Nanobody substitutions at a tryptophan-bearing site on a secreted protein

A loop tryptophan is the landmark of this site on the target, a secreted protein, with further aromatic residues and a cluster of aspartates nearby. All structures and outcomes here are computed, and every statement about binding rests on a prediction of the interface, not a measurement.

Target sequence: MTARPLLLIDVDGPLNPYAAPPHRRPDGYQTHRTRPSGWDQPWQKPLRVWLNPAHGPALLALPFDLVWCTTWACEANEWIGPHIGLPELPVIEWPEDARQQRPGGVFWKTEHVVKWAAGRPFAWIDDDFTDADREFVSASHDGPALLHFVSPRLGLLPADFDTLAVWAATNKEM

Starting nanobody: QVQLVESGGGLVQAGGSLRLSCAASGSLASAKIMGWYRQAPGKQRELVAAIFSKFPPDYADSVKGRFTLSRDNAKNTVYLQMNSLKPEDTAVYYCNVKRSRQYWGQGTQVTVSS

In silico complex, binder last:
Amino acid sequence: MTARPLLLIDVDGPLNPYAAPPHRRPDGYQTHRTRPSGWDQPWQKPLRVWLNPAHGPALLALPFDLVWCTTWACEANEWIGPHIGLPELPVIEWPEDARQQRPGGVFWKTEHVVKWAAGRPFAWIDDDFTDADREFVSASHDGPALLHFVSPRLGLLPADFDTLAVWAATNKEM
Amino acid sequence: QVQLVESGGGLVQAGGSLRLSCAASGSLASAKIMGWYRQAPGKQRELVAAIFSKFPPDYADSVKGRFTLSRDNAKNTVYLQMNSLKPEDTAVYYCNVKRSRQYWGQGTQVTVSS
């Protein structure tokens, strides 16, 4: 039995549609107020996130091993996952000194994603990568990869889950 | 290590404007939090404006509507545009960036004369 492909999950964009109109919470979303490290002083307004509780079960139903791929880092397990029904997930830890903008417009996460995946098949949902990142991954990753853009205005939609499910089935049978 | 260098402070008359800059040696796009604090003589350091990740900036009530925090990721620079300055805005202004560790600039003096 081969290992399942990874699904690398960004929070802001796919799960939290931070670019949606601020006075019109999207249908199906709930408001949560958070105080992550560095944003936790009593005089600070809590950080508002919009999260859809249907997303956790939908993600768990996909044939992937789920991983946090987010600047929230381990705090995604504290502030995000519980509100959408996700268990504690593995977290990609970002090097402190390695977050320089890559030449050619490659997103700063992409090199570290390829290293972390280490040839394992993966899909990645995020709102920050472009064709430059797809080219980088194609050149540097030995296994299959799907870089799946999710609009930060909309967040994950039913069609996105369909795309992920089809990709997983195709790569599982290979 | 991230190094932060502030510039743009100085003496200005009440009602005037200044733009503070903070140049970072590392990518600001990867920072968890970035922003500006200030400290007036005899007072505690206080938040002026900050951004968490990709979220819109948050501002202290005393500066809301007058100050604008922005960033230019291509230049690894964060800006604080300060309009309608008041004598109460006189302070040393510090740039702050947080990843897993916190980084502070050296501070730049802003003095608003009546």
């Amino acid at each position: 039995m081969t290992a399942r492909p990874l699904l690398l999950i960004d929070v802001d964009g796919p799960l939290n549609p931070y670019a949606a109109p601020p006075h019109r919470r999207p249908d199906g979303y709930q408001t949560h107020r958070t105080r992550p490290s560095g944003w936790d002083q009593p005089w600070q307004k809590p950080l508002r996130v919009w999260l859809n509780p249907a997303h956790g079960p939908a993600l768990l139903a996909l044939p992937f091993d789920l991983v946090w791929c987010t600047t929230w880092a381990c705090e995604a397990n504290e502030w995000i996952g519980p509100h959408i029904g996700l268990p504690e997930l593995p977290v990609i830890e970002w090097p402190e000194d390695a977050r320089q903008q890559r030449p050619g417009g490659v997103f700063w996460k992409t090199e570290h994603v390829v290293k972390w995946a280490a040839g394992r098949p993966f899909a990645w949902i995020d709102d920050d990568f472009t064709d430059a990142d797809r080219e980088f991954v194609s050149a540097s990753h030995d296994g299959p990869a799907l870089l799946h853009f999710v609009s930060p205005r909309l967040g994950l939609l039913p069609a996105d889950f369909d795309t992920l499910a089809v990709w997983a089935a195709t790569n599982k049978e290979m | 290590q991230v190094q932060l260098v502030e510039s743009g402070g100085g003496l200005v008359q009440a009602g005037g404007s200044l733009r503070l800059s903070c140049a970072a040696s590392g990518s600001l796009a990867s920072a968890k939090i970035m922003g500006w604090y200030r400290q007036a003589p005899g007072k505690q350091r206080e938040l002026v404006a900050a951004i968490f990740s990709k979220f819109p900036p948050d501002y202290a009530d005393s500066v809301k509507g007058r100050f604008t925090l922005s960033r230019d990721n291509a230049k690894n620079t964060v800006y604080l545009q300060m309009n309608s300055l008041k004598p109460e805005d006189t302070a040393v202004y510090y740039c702050n960036v947080k990843r897993s560790r916190q980084y502070w600039g050296q501070g730049t003096q802003v003095t608003v004369s009546s």

Numbering is sequential along each chain, without an antibody scheme. In the starting model, binder Ile33, Ala50, Phe52 and Asp58 surround that tryptophan, target Trp39. Binder Lys54 forms salt bridges with target Asp10, Asp126, Asp127 and Asp128, while CDR3 lies against target Glu96. Each trial makes one substitution in the incumbent, the best design so far, and is compared with it.

S53D, in CDR2, is disfavored by the calculation. Aspartate keeps the serine's hydrogen bond to target Thr71 and adds a salt bridge to target Arg99, but it also brings negative charge close to target Asp12. The pose shifts, and the binder loses its salt bridge to Glu75 and its packing on Trp72 and Trp108. Repulsion from the acidic cluster probably outweighs the new ion pair, and Ser53 stays.

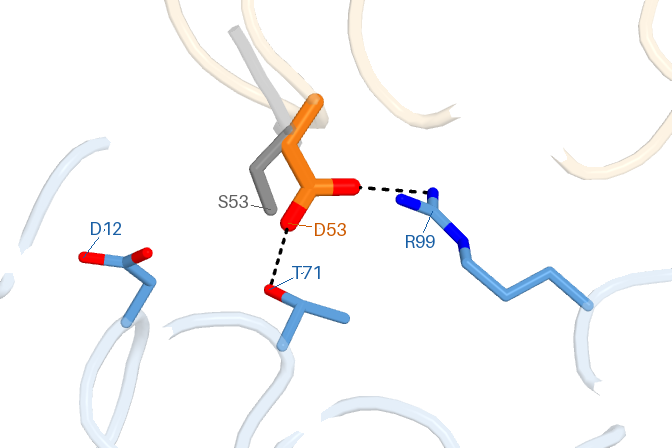
S53D beside target Asp12, Thr71 and Arg99, with the old side chain gray, the new one orange and target residues blue. Only one of the repeated predictions is pictured each time, with dashes for its possible hydrogen bonds; the description keeps to bonds found in a majority of the models.

R101W, in CDR3, is predicted to be tolerated. The arginine only grazes target Glu96, whereas the tryptophan packs against it, and further contacts appear at target Trp43 and Lys45. This added contact brings no clear benefit, so the incumbent keeps Arg101.

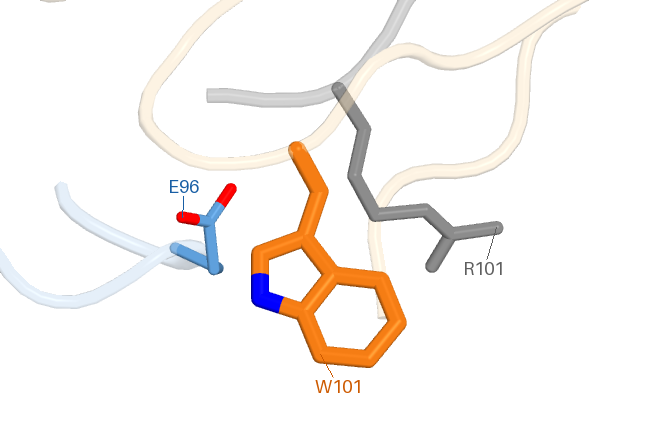
R101W with target Glu96.

Y103R, also in CDR3, comes out level in the prediction. The tyrosine's hydrogen bond to target Glu96 disappears, and the arginine hardly reaches that residue despite its complementary charge. Elsewhere, binder Ile33 leaves target Trp39 while contacts form at target Trp43 and Lys45. Tyr103 is retained, though its hydrogen bond appears dispensable.

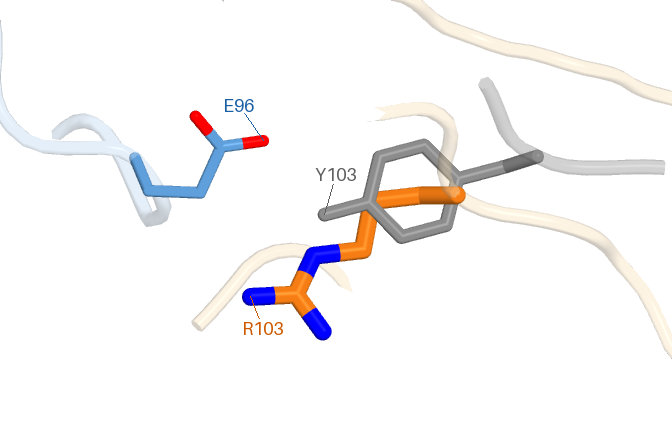
Y103R with target Glu96.

F52Q, in CDR2, is predicted to be severely damaging. The phenylalanine sits among target Pro36, Trp39, Leu47 and Trp72, and with glutamine the model cannot place the nanobody reliably. A flexible, polar amide is presumably a poor replacement for a flat, nonpolar ring in this hydrophobic pocket. Phe52 stays.

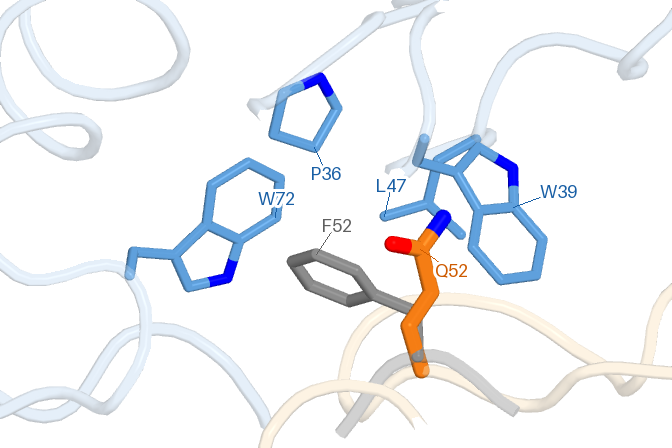
F52Q laid onto the earlier design's pose, with target Pro36, Trp39, Leu47 and Trp72.

S27N, in CDR1, leaves the nanobody about as likely to bind, by the model. Serine rests against target Gln100, while asparagine only brushes target Ala98, Arg99, Gln101 and Trp108. Its amide finds no hydrogen-bond partner, and the substitution is not adopted.

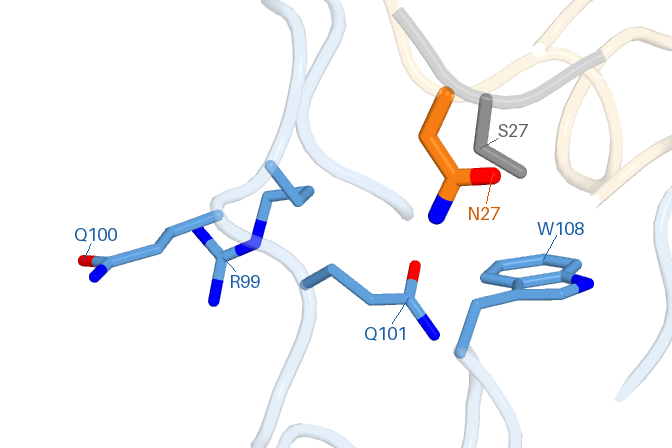
S27N with target Arg99, Gln100, Gln101 and Trp108.

S27L is predicted to be tolerated. Leucine gives up the contact with target Gln100 for glancing ones with Glu96 and Ala98, and binder Ser100 loses its backbone hydrogen bond to Glu96. Since neither a polar nor a nonpolar replacement matters much, this side chain seems to contribute little. Ser27 remains.

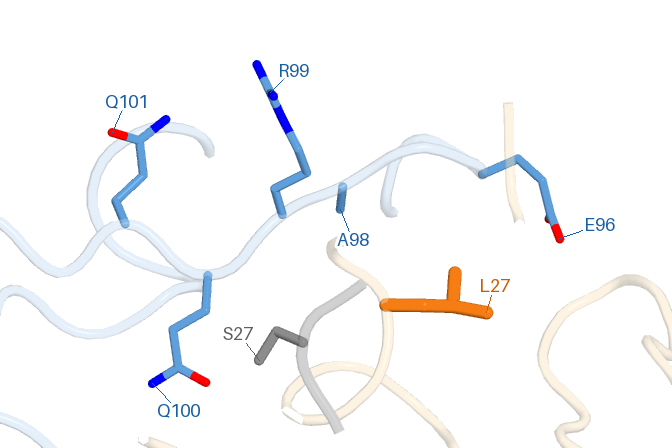
S27L with target Glu96, Ala98, Arg99, Gln100 and Gln101.

R99Y, in CDR3, comes out ahead in the prediction. The binder's arginine lies against target Glu96 and hydrogen-bonds to its backbone, whereas the tyrosine packs on the target's own Arg99. An aromatic ring can lie favorably along an arginine side chain, and the substitution also removes a positive charge from that neighborhood. Either effect could explain the gain. Tyr99 enters the incumbent.

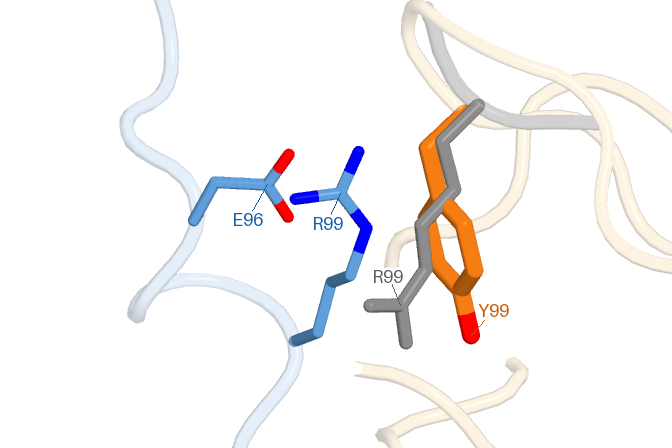
Binder R99Y with target Glu96 and Arg99.

G26L, in CDR1, is predicted to be advantageous. Glycine makes only marginal contact with target Arg99, but leucine packs on both Arg99 and Glu96, plausibly using the nonpolar stems of these charged residues. Binder Ser27 loses its packing on target Arg99, while the backbones of binder Ser30 and framework Asn73 gain hydrogen bonds to target Arg99 and Gln101, respectively. Leu26 is carried forward with Tyr99.

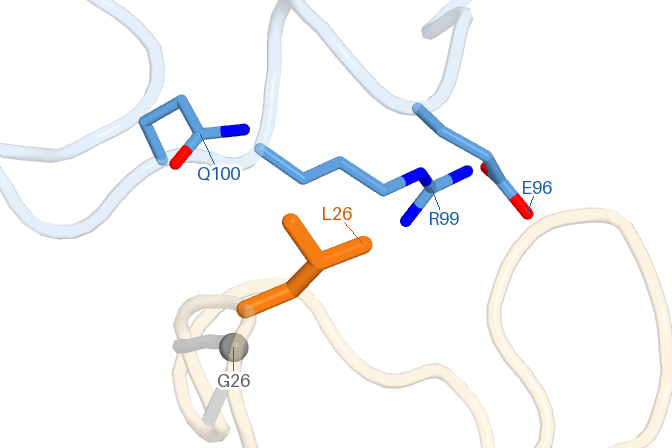
G26L with target Glu96, Arg99 and Gln100.

S30W, in CDR1, makes the nanobody far less likely to bind, by the model. Tryptophan packs on target Arg99 and Trp108, as serine does, but the backbone hydrogen bonds from binder positions 30 and 73 are both lost. A new one from binder Arg101 to target Glu96 does not compensate. The bulky ring may keep the loop from seating closely, so Ser30 stays.

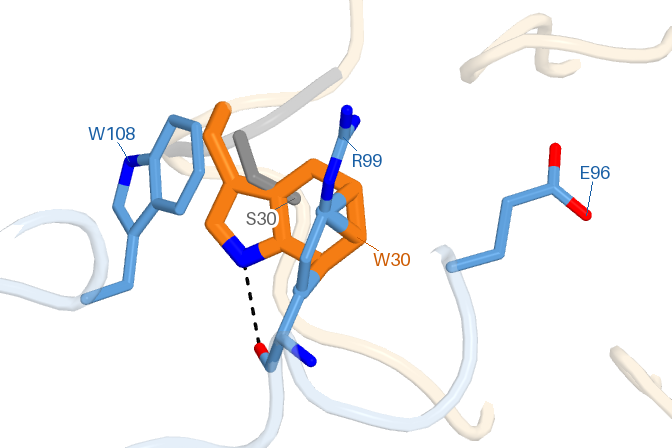
S30W with target Glu96, Arg99 and Trp108.

S53L is neither favored nor disfavored by the calculation. In this incumbent, the serine makes only light contact with target Asp12 and Thr71. Leucine packs on target Thr71 and Trp72, and binder Phe55 also reaches Trp72. However, binder Lys54 loses its salt bridge to Asp10 and its hydrogen bond to the Asp12 backbone, and Phe55 leaves Asp12. The gains and losses may cancel, and Ser53 is kept.

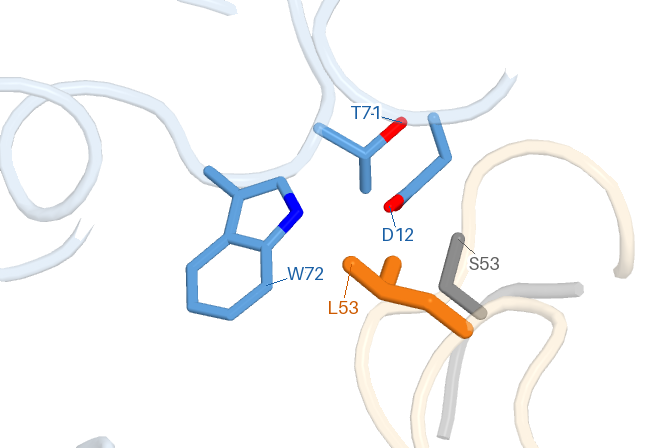
S53L with target Asp12, Thr71 and Trp72.

D58Y, in CDR2, comes out about even in the prediction. Both side chains pack on target Trp39, so the aromatic ring finds no new partner, and binder Phe55 loses contact with target Asp12. The position seems to accept quite different chemistry. Asp58 remains.

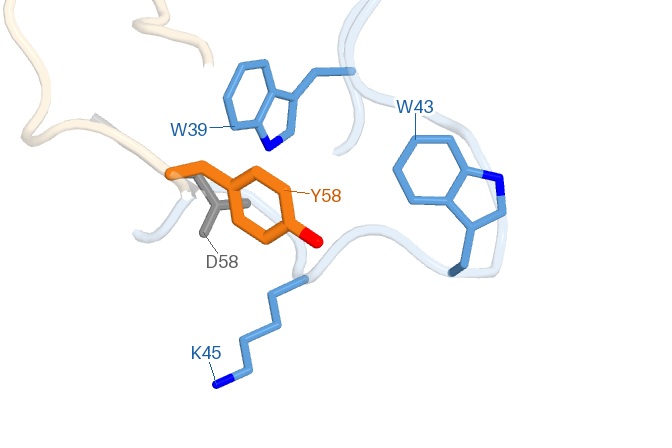
D58Y with target Trp39, Trp43 and Lys45.

F55L, in CDR2, is favored by the calculation. Phenylalanine contacts target Asp12, Leu47 and Val49; leucine keeps the first two and exchanges Val49 for Tyr18. The smaller, branched side chain may fit better beside binder Lys54, which also meets Tyr18, although the contacts alone do not settle the reason. Leu55 joins the incumbent.

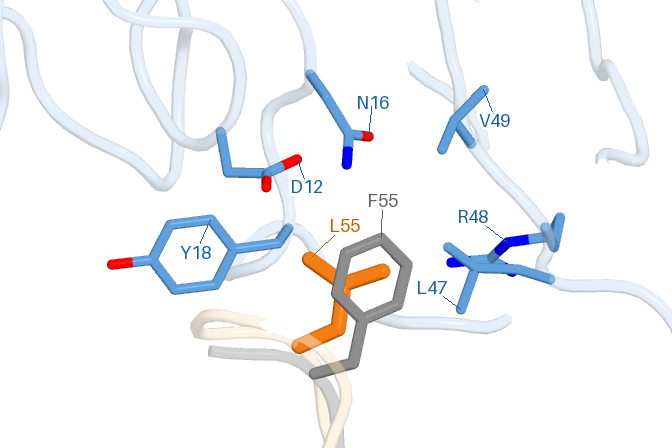
F55L with target Asp12, Asn16, Tyr18, Leu47, Arg48 and Val49.

S53A is predicted to be tolerated. The serine now hydrogen-bonds to target Asp12, while alanine merely skims Asp12 and Thr71. The hydroxyl therefore seems optional. With both alanine and leucine accepted, the penalty for aspartate looks more like a matter of charge than of size. Ser53 is retained.

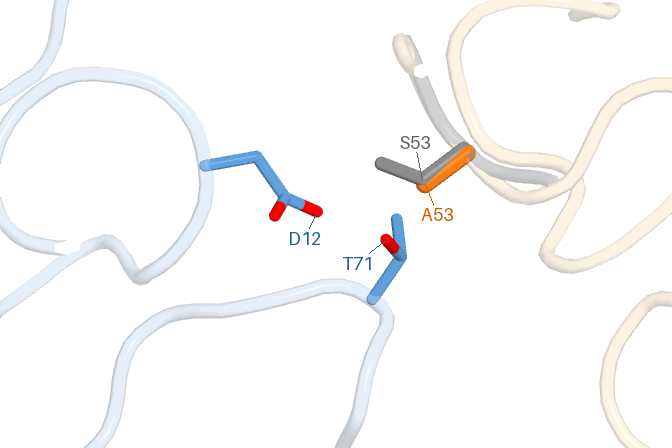
S53A with target Asp12 and Thr71.

L26G, a return to the starting residue, comes out behind in the prediction. The packing on target Glu96 and Arg99 vanishes, leaving glycine without a stable contact. Binder Ser100 gains a hydrogen bond to Glu96, and binder Ser53 loses its bond to Asp12. The reversal supports the value of Leu26 in a design that also carries Leu55, and the leucine stays.

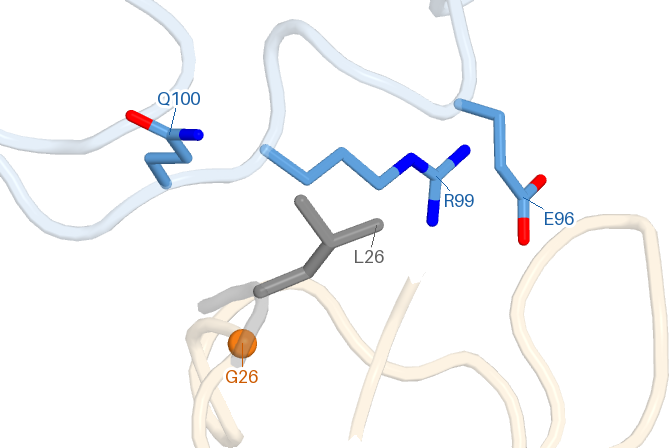
L26G with target Glu96, Arg99 and Gln100.

P56A, in CDR2, leaves the nanobody no more or less likely to bind, by the model. Proline lies at the fringe of target Tyr18, and alanine has no consistent contact, while binder Ser27 picks up packing on target Trp108. The proline's backbone restraint appears unnecessary, but with nothing gained the incumbent keeps it.

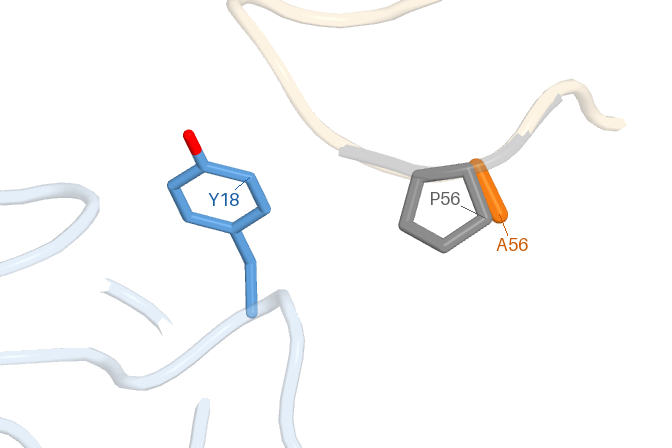
P56A with target Tyr18.

I51L, in CDR2, comes out level in the prediction. Both isomers only graze target Trp39, which may be why the different branching matters little. Binder Lys32 loses its hydrogen bond to the backbone of target Ser37 without an evident penalty. Ile51 stays.

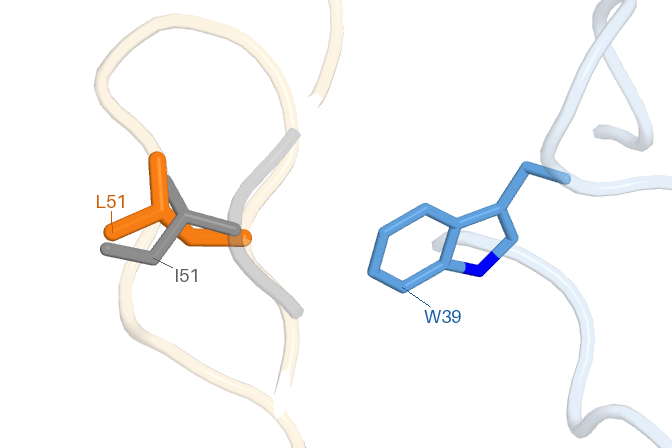
I51L with target Trp39.

The best design overall carries G26L, F55L and R99Y. It comes out far ahead of the starting nanobody in the prediction, and its interface is modelled with confidence.

Final nanobody: QVQLVESGGGLVQAGGSLRLSCAASLSLASAKIMGWYRQAPGKQRELVAAIFSKLPPDYADSVKGRFTLSRDNAKNTVYLQMNSLKPEDTAVYYCNVKYSRQYWGQGTQVTVSS

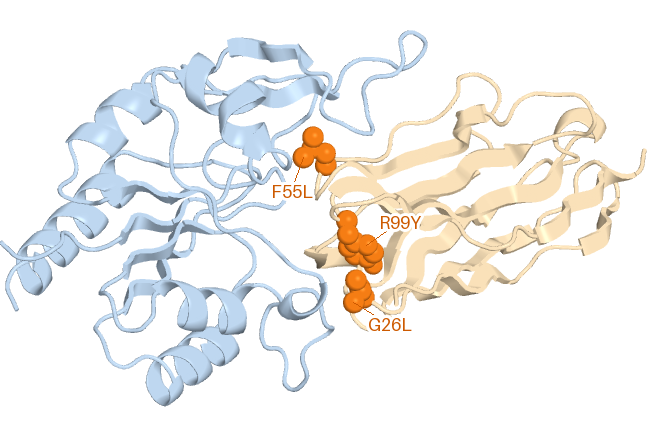
The whole final complex, with the target pale blue, the binder pale orange and the side chains that differ from the start as orange spheres.

Against this target, the predictions favor an aromatic ring at binder position 52, in the pocket formed by target Pro36, Trp39, Leu47 and Trp72, with binder Ile33 and Ala50 also covering Trp39. Binder Lys54 supplies positive charge to the aspartate cluster, and binder Lys32 pairs with target Glu75, though neither lysine is tested by substitution. Beside Lys54, leucine is preferred to phenylalanine at position 55, where it meets target Asp12, Tyr18 and Leu47.

Around target Glu96 and Arg99, the predictions favor nonpolar or aromatic packing from binder Leu26 and Tyr99, together with a small residue at position 30 whose backbone can hydrogen-bond to target Arg99. Binder positions 27, 51, 56, 58, 101 and 103 accept the replacements tried without benefit, and position 53 accepts uncharged ones. The calculation argues against a polar replacement for Phe52, a bulky ring at position 30, a negative charge at position 53 and a bare glycine at position 26.